Client: My target is an outer membrane beta-barrel protein from Gammaproteobacteria: MIKKVTALAILAASVTSLSANAETYHPGPYVGGSIGHTSVDWDVLDDLESEGASVDDNDVGYKLFAGYRINNFFAIEGFYADLGKATAAGSGLVGGNTAHASADVDASTFGLSALAIYPINDKVEVFGKVGFNAWDADANASLRIPANGINESASDSDDGTDPMYGVGAAYNIDNLSLRVEFERYELDDANVDMASAGISYKF

My starting design is an 83-residue minibinder: MRRRRRRRLRRFLEELDEYIDELRDEYPDEIDDDSARRFLRILFLMFYAVFEMSRDDPDEDISDAVAELMERLFERMRRRRAR

Here is the predicted structure of the unmutated complex.
Amino acid sequence: MIKKVTALAILAASVTSLSANAETYHPGPYVGGSIGHTSVDWDVLDDLESEGASVDDNDVGYKLFAGYRINNFFAIEGFYADLGKATAAGSGLVGGNTAHASADVDASTFGLSALAIYPINDKVEVFGKVGFNAWDADANASLRIPANGINESASDSDDGTDPMYGVGAAYNIDNLSLRVEFERYELDDANVDMASAGISYKF
Amino acid sequence: MRRRRRRRLRRFLEELDEYIDELRDEYPDEIDDDSARRFLRILFLMFYAVFEMSRDDPDEDISDAVAELMERLFERMRRRRAR
């Protein structure tokens, strides 16, 4: 959905335009990106695994973010994240023929968070964040039985808005900031945890 | 909505064994052992999860689409095994 990326771009542009003339205190806009590891916690995947399916609920994800540092203690941050994919697969003999079943779900999200920042010293900060994420998830399932010429599939999608929250630490070098984060994104009855490392630039 | 989806899933899982038993009675050559039963449980759960994502009516635990898919599967398998 292009609308999610467009909304983030509008937010970033708005934050950037507000950053005039306050050069001596750390207020100002910033932009950044990160990559990391995602882990999906969803009851359906546990049920599939208990039935003998092979489940991979970990993946690589990335995040783009833009925000405004209000003062030493607070910031507002908008984000877009690709939360990766979870997959499940199983096989068996049905009527003497090998049958294959597979399913996958991938998710992306965007949203807004508020950060509370504790400066440990001139270079190191820790922070917590709370916010909301507007997520989109796409799921696919398929069945293949080659000997019978069977190839059936189904796909569908869901979306929603749920809380997100996290913690992190940043190391500041002039206008650059290196951050590590651990975030939980709620997606209806599932959670996605993301552990990431990233870089941001403050204007 | 998390609670409603979890309740529907649990109800589906409780009914699934009975549905598979009915299929086994009708298609005994296709569903001939516990390995086939376990595979069918996986298959139903995967397709149930996909169809549930867009389902608005909580009173329908198994869609006509899932049932139609399963009947097409067994009809094709029965015809291929006929001698």
């Amino acid at each position: 959905m292009i609308k999610k990326v467009t909304a983030l771009a509008i937010l970033a542009a708005s934050v950037t335009s507000l950053s005039a003339n306050a050069e001596t205190y750390h207020p100002g806009p910033y932009v950044g990106g990160s990559i990391g590891h995602t882990s999906v916690d969803w009851d359906v995947l546990d049920d599939l695994e208990s039935e003998g399916a092979s489940v991979d609920d970990n993946d690589v994800g990335y995040k783009l973010f833009a925000g405004y540092r209000i003062n030493n203690f607070f910031a507002i941050e908008g984000f877009y994240a690709d939360l990766g994919k979870a997959t499940a697969a199983g096989s068996g003999l049905v009527g003497g023929n090998t049958a294959h079943a597979s399913a996958d779900v991938d998710a992306s999200t965007f949203g807004l968070s508020a950060l509370a920042i504790y400066p440990i010293n001139d270079k190191v900060e820790v922070f917590g964040k709370v916010g909301f994420n507007a997520w989109d998830a796409d799921a696919n399932a398929s069945l293949r039985i080659p000997a019978n010429g069977i190839n059936e599939s189904a796909s569908d999608s869901d979306d929603g808005t749920d809380p997100m929250y996290g913690v992190g630490a940043a190391y500041n070098i002039d206008n650059l900031s290196l951050r590590v984060e651990f975030e939980r994104y709620e997606l209806d009855d599932a959670n996605v945890d993301m552990a990431s490392a990233g870089i941001s630039y403050k204007f | 909505m998390r609670r409603r989806r979890r309740r529907r899933l649990r109800r589906f899982l409780e009914e699934l064994d009975e549905y598979i038993d009915e299929l086994r009675d009708e298609y005994p050559d296709e569903i001939d052992d516990d390995s086939a039963r376990r595979f069918l449980r996986i298959l139903f759960l995967m397709f149930y999860a996909v169809f549930e994502m867009s389902r608005d009516d909580p009173d329908e635990d198994i869609s006509d689409a899932v049932a139609e898919l399963m009947e097409r599967l067994f009809e094709r398998m029965r015809r291929r095994r006929a001698r």

How does it sit?

Consultant: Every structure and outcome here is computed, not measured. The binder's second helix lays Phe39, Met46, Phe47 and Val50 across target strands rich in alanine, glycine and serine. Arginines on its first helix pair with the target's Asp43, Asp158 and Asp188, while its third helix reaches the target's Val94, Ile150 and Glu152.

Client: With that as the baseline, what does M1L+F39L do?

Consultant: Predicted affinity is about the same. Leu39 keeps the target's Ser91, Gly92 and Ala99 but loses other neighbours of the ring, including Val94 and Leu143. Leu1 only grazes target Asp188. New contacts elsewhere, including a hydrogen bond from binder Ser35 to the target's Leu93 backbone, may compensate. The baseline stays.

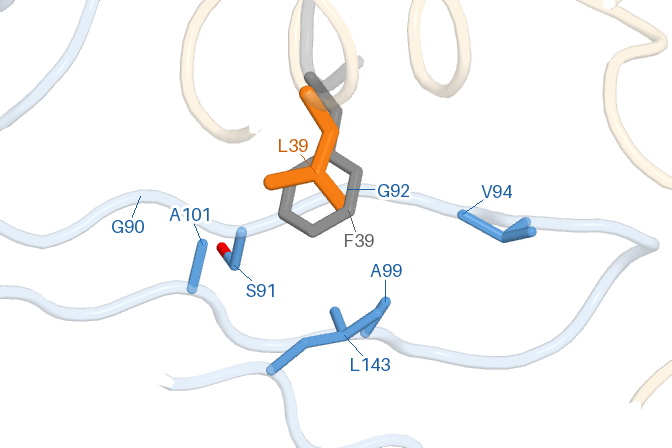
F39L near target Ser91, Gly92, Val94 and Ala99, with the old side chain gray, the new one orange and target residues blue. Only one of the repeated predictions is pictured each time, with dashes for its possible hydrogen bonds; some don't hold up in repeat predictions, and the text doesn't count them.

Client: What about V50A?

Consultant: Predicted affinity is lower. Val50 rests against the target's Ala139, Ala141 and Ala154, and alanine may be too short to reach such small side chains. This design cannot be placed reliably, so that remains an inference. Valine stays.

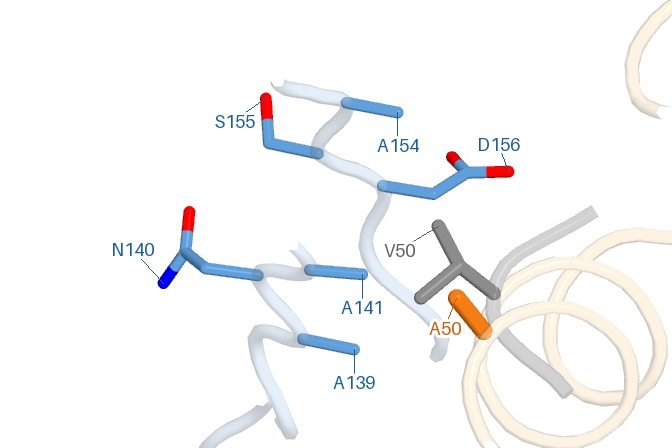
V50A beside target Ala139, Ala141 and Ala154.

Client: And I42F+L43E?

Consultant: That gives far lower predicted affinity, so neither is kept. In the baseline's second helix, Ile42 meets target Glu51 and Ala53, and Leu43 meets target Leu143. The new arrangement is uncertain. A bulky ring could crowd the interface, or a charge could be costly beside leucine.

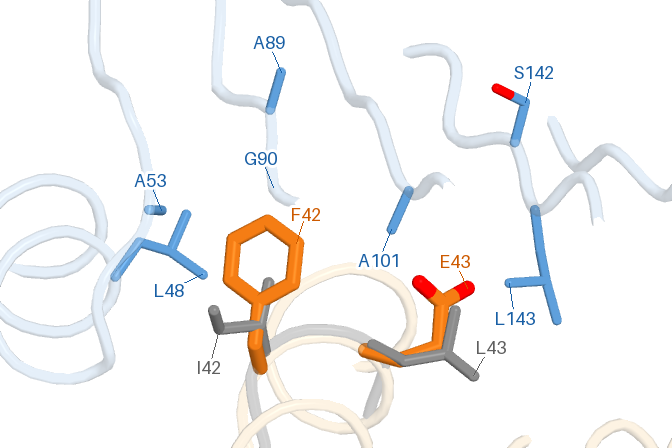
I42F+L43E with target Leu48, Ala53 and Leu143.

Client: How does E30L+S35D fare?

Consultant: Predicted affinity is higher, making this the baseline. Loop residue 30 keeps its backbone hydrogen bond with target Gly95, Asp35 gives up serine's faint touch on target Leu93, and binder Leu73 leaves target Leu143. These contacts don't explain the gain.

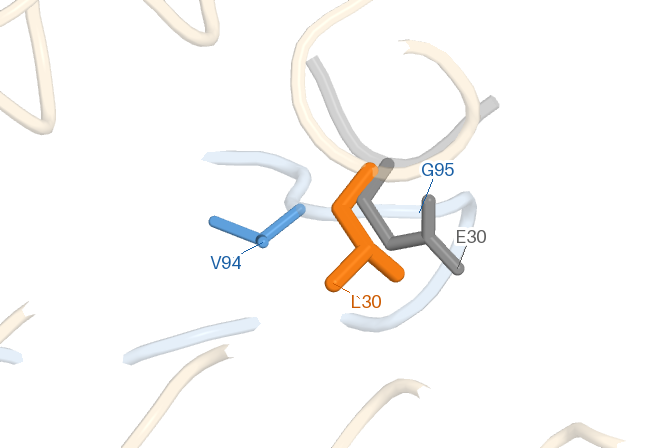
E30L next to target Val94 and Gly95.

Client: What happens with L45I?

Consultant: It brings higher predicted affinity and is carried forward. Ile45 keeps the target's Leu48 but loses Asp47, while binder Ile42 gains target Leu48 and binder Ala49 gains target Val44. Branching nearer the backbone may let the second helix settle better against this helical stretch of the target.

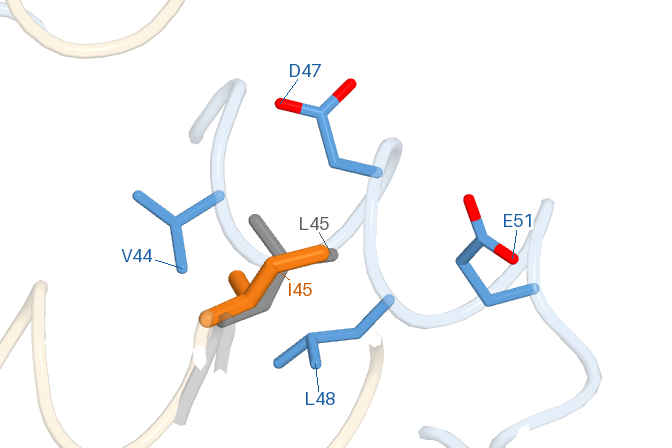
L45I among target Val44, Asp47, Leu48 and Glu51.

Client: And the replacement R2G?

Consultant: Predicted affinity is higher, so Gly2 joins the baseline. Arginine lies against target Asp188 and hydrogen bonds to its backbone; glycine bonds to that residue through its own backbone. Binder Arg5 now nestles against target Asp188 and Asp189, and binder Leu9 against Asp43, suggesting that less bulk lets the first helix fit more closely.

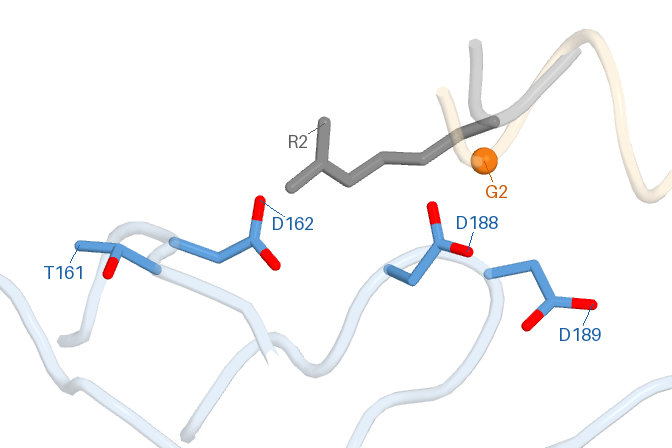
R2G near target Asp188 and Asp189.

Client: What comes of L9V+L30R?

Consultant: Much lower predicted affinity, and the baseline stands. The shorter Val9 loses leucine's hold on target Asp43 and Val44. Arg30 still touches target Gly95, but the backbone hydrogen bond is gone. Either loss could matter.

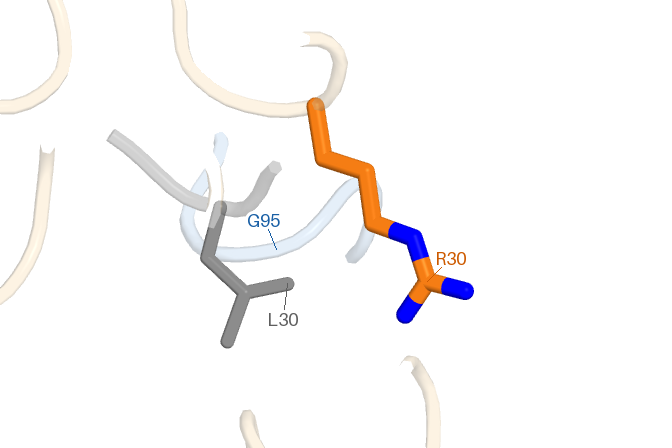
L30R by target Gly95, with the old binder overlaid on the new pose.

Client: How about L30M+M77N?

Consultant: This design has lower predicted affinity and is set aside. Met30 keeps the bond to target Gly95 and adds contact with Val94. On the third helix, Asn77 hydrogen bonds to target Asn148 but loses methionine's contacts with Val94 and Ile145. The lost hydrophobic contact is a plausible cause, though neither replacement appears alone.

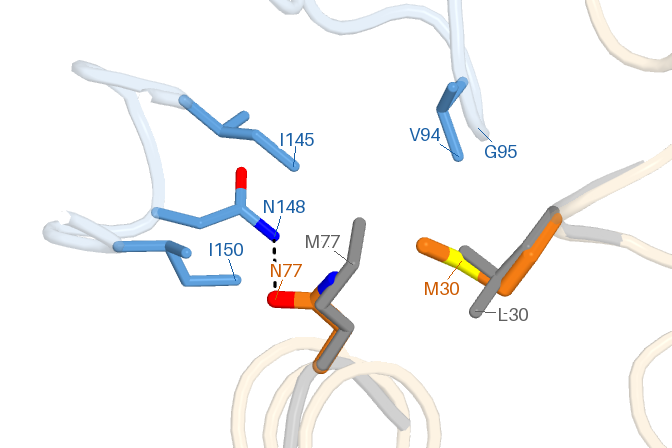
L30M+M77N with target Val94, Gly95, Ile145, Asn148 and Ile150.

Client: What does R5K+S54D do?

Consultant: Predicted affinity is higher, and both enter the baseline. Lys5 preserves arginine's salt bridges to target Asp158 and Asp188. Asp54 trades serine's hydrogen bond with target Asp156 for a close approach of like charges, which is normally unfavorable. The contacts offer no clear reason for the improvement.

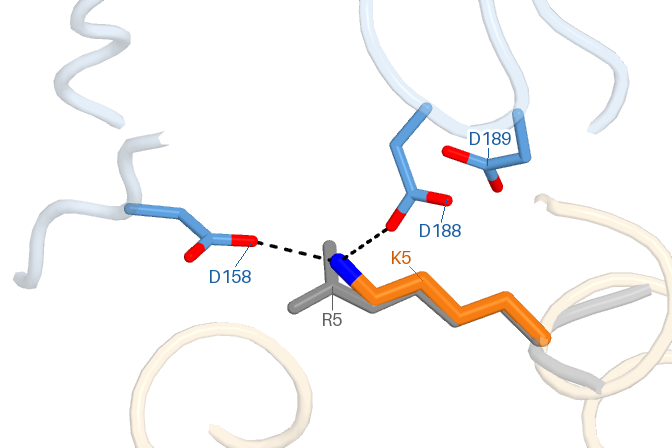
R5K beside target Asp158, Asp188 and Asp189.

Client: And F74Y?

Consultant: Predicted affinity is far lower, so phenylalanine stays. Phe74 leans on target Val94, whereas tyrosine finds no lasting partner. Binder Met77 also loses target Ile145, and binder Arg81 loses its bond to the Gly95 backbone. The added hydroxyl may suit this nonpolar spot poorly and shift the third helix.

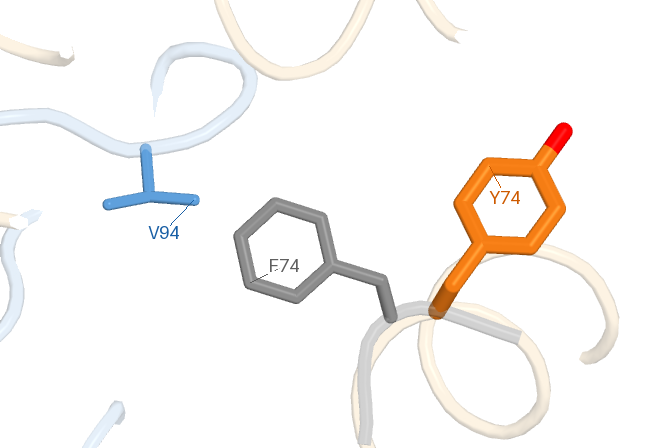
F74Y next to target Val94.

Client: What about R76Q+R81S?

Consultant: Predicted affinity is essentially unchanged, and neither is adopted. Gln76 loses a salt bridge to target Glu152 and a hydrogen bond to the Gly149 backbone, while Ser81 loses the bond to target Gly95. These third-helix links appear dispensable, perhaps because water competes for them.

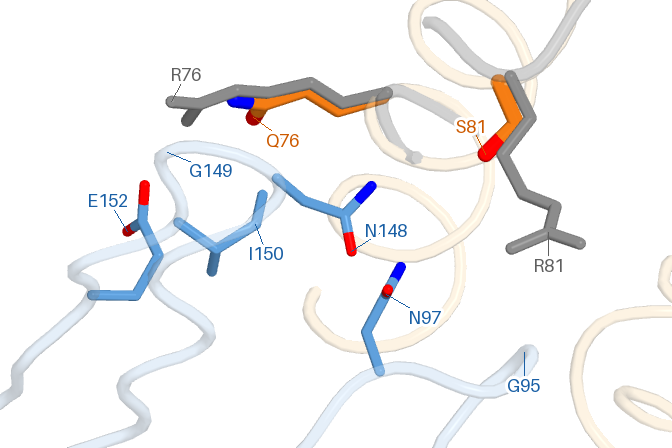
R76Q+R81S near target Gly95, Asn148, Gly149 and Glu152.

Client: How does L9M+L73E compare?

Consultant: It comes out lower in predicted affinity, leaving the baseline as it is. Met9 only brushes target Val44 and Asp47, where leucine sits against Asp43 and Val44. Glu73 touches target Glu152 as leucine does, but brings a like charge. Looser packing, repulsion or both may be responsible.

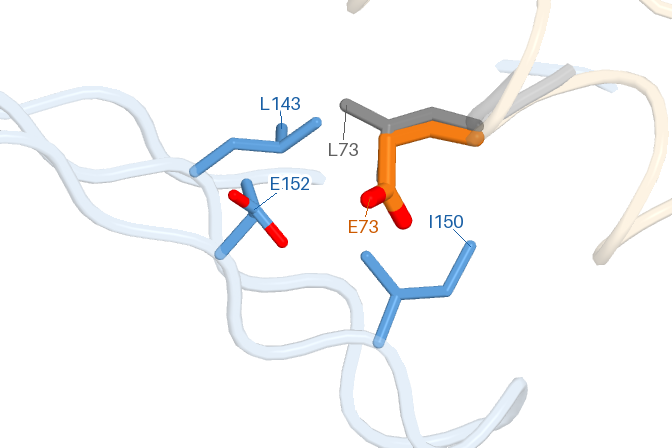
L73E with target Leu143, Ile150 and Glu152.

Client: What is the effect of F47E?

Consultant: Far lower predicted affinity, so Phe47 remains. Its ring covers the target's Ala141, Ser142, Ser153 and Ala154, while glutamate merely skims the two alanines. This patch probably favors a broad nonpolar face, and it offers a carboxylate no countercharge.

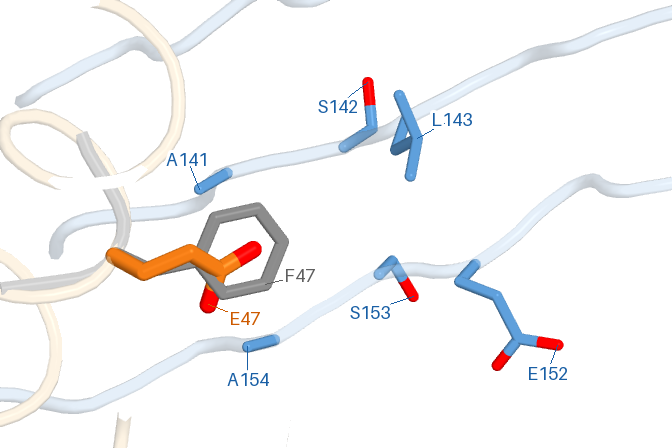
F47E against target Ala141, Ser142, Ser153 and Ala154.

Client: And L9Y+R80A?

Consultant: Predicted affinity is higher, and this becomes the baseline. Tyr9 retains target Asp43 and Val44 and adds a hydrogen bond to Asp47, which binder Leu13 no longer touches. Ala80 gives up arginine's bond to the target's Asp sugar-free backbone at Asn148. Tyrosine's reach and hydroxyl may explain the gain, but the two effects cannot be separated.

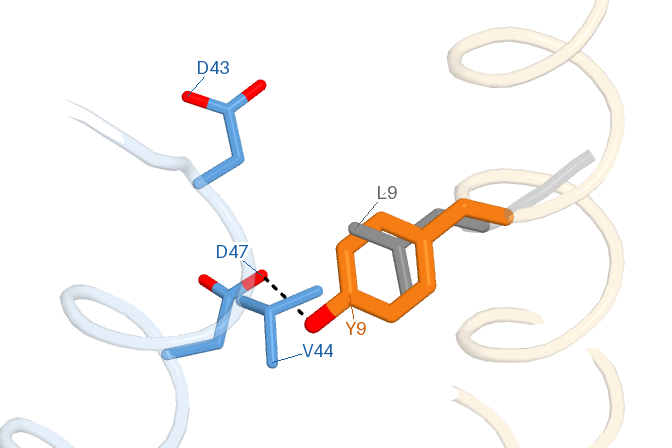
L9Y beside target Asp43, Val44 and Asp47.

Client: What does D29E+A36S change?

Consultant: Predicted affinity stays about level, so neither is kept. Loop residue 29 barely reaches target Gly95 with either side chain. Ser36 turns alanine's faint contact with target Leu93 into a hydrogen bond to its backbone, which may simply replace a bond to water.

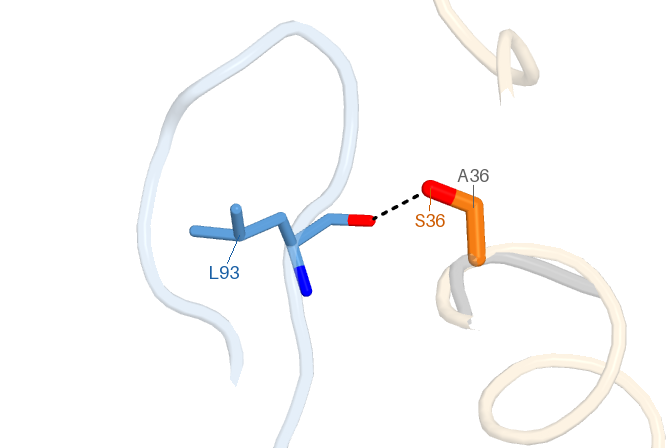
A36S next to target Leu93.

Client: Which design is best overall?

Consultant: The one carrying R2G+R5K+L9Y+E30L+S35D+L45I+S54D+R80A. Its predicted affinity is far higher than the start's, and its interface is modelled with confidence.

Its sequence is: MGRRKRRRYRRFLEELDEYIDELRDEYPDLIDDDDARRFLRILFIMFYAVFEMDRDDPDEDISDAVAELMERLFERMRRARAR

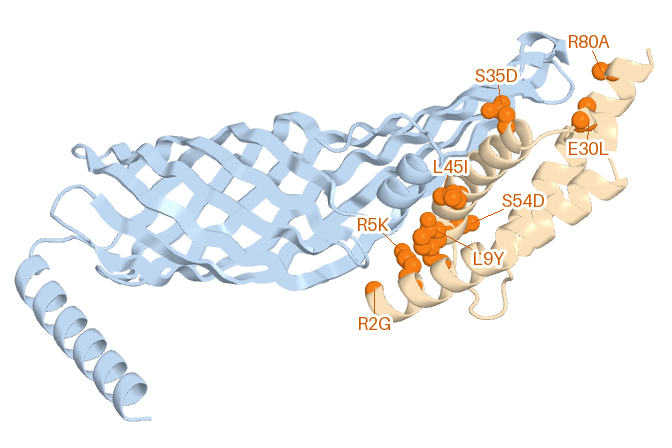
The final complex, with the target pale blue, the binder pale orange and side chains that differ from the start as orange spheres.

Client: So what does this target want from a binder?

Consultant: The predictions favor a hydrophobic second helix across the target's strands, with a broad ring at binder position 47 and valine over alanine at 50. Ile42, Leu43, Met46 and Phe39 complete that face, though 39 appears to tolerate leucine. Against the target's Leu48, isoleucine is preferred at 45. On the third helix, they favor nonpolar Phe74, and probably Met77, against target Val94.

On the first helix, they favor glycine at 2 and, less certainly, tyrosine at 9, with a positive residue at 5 facing the target's aspartates. They argue against glutamate at 47, a hydroxyl on the ring at 74 and, from paired replacements only, glutamate at 43 or 73. An added hydrogen bond or a nearby like charge does not by itself foretell the outcome.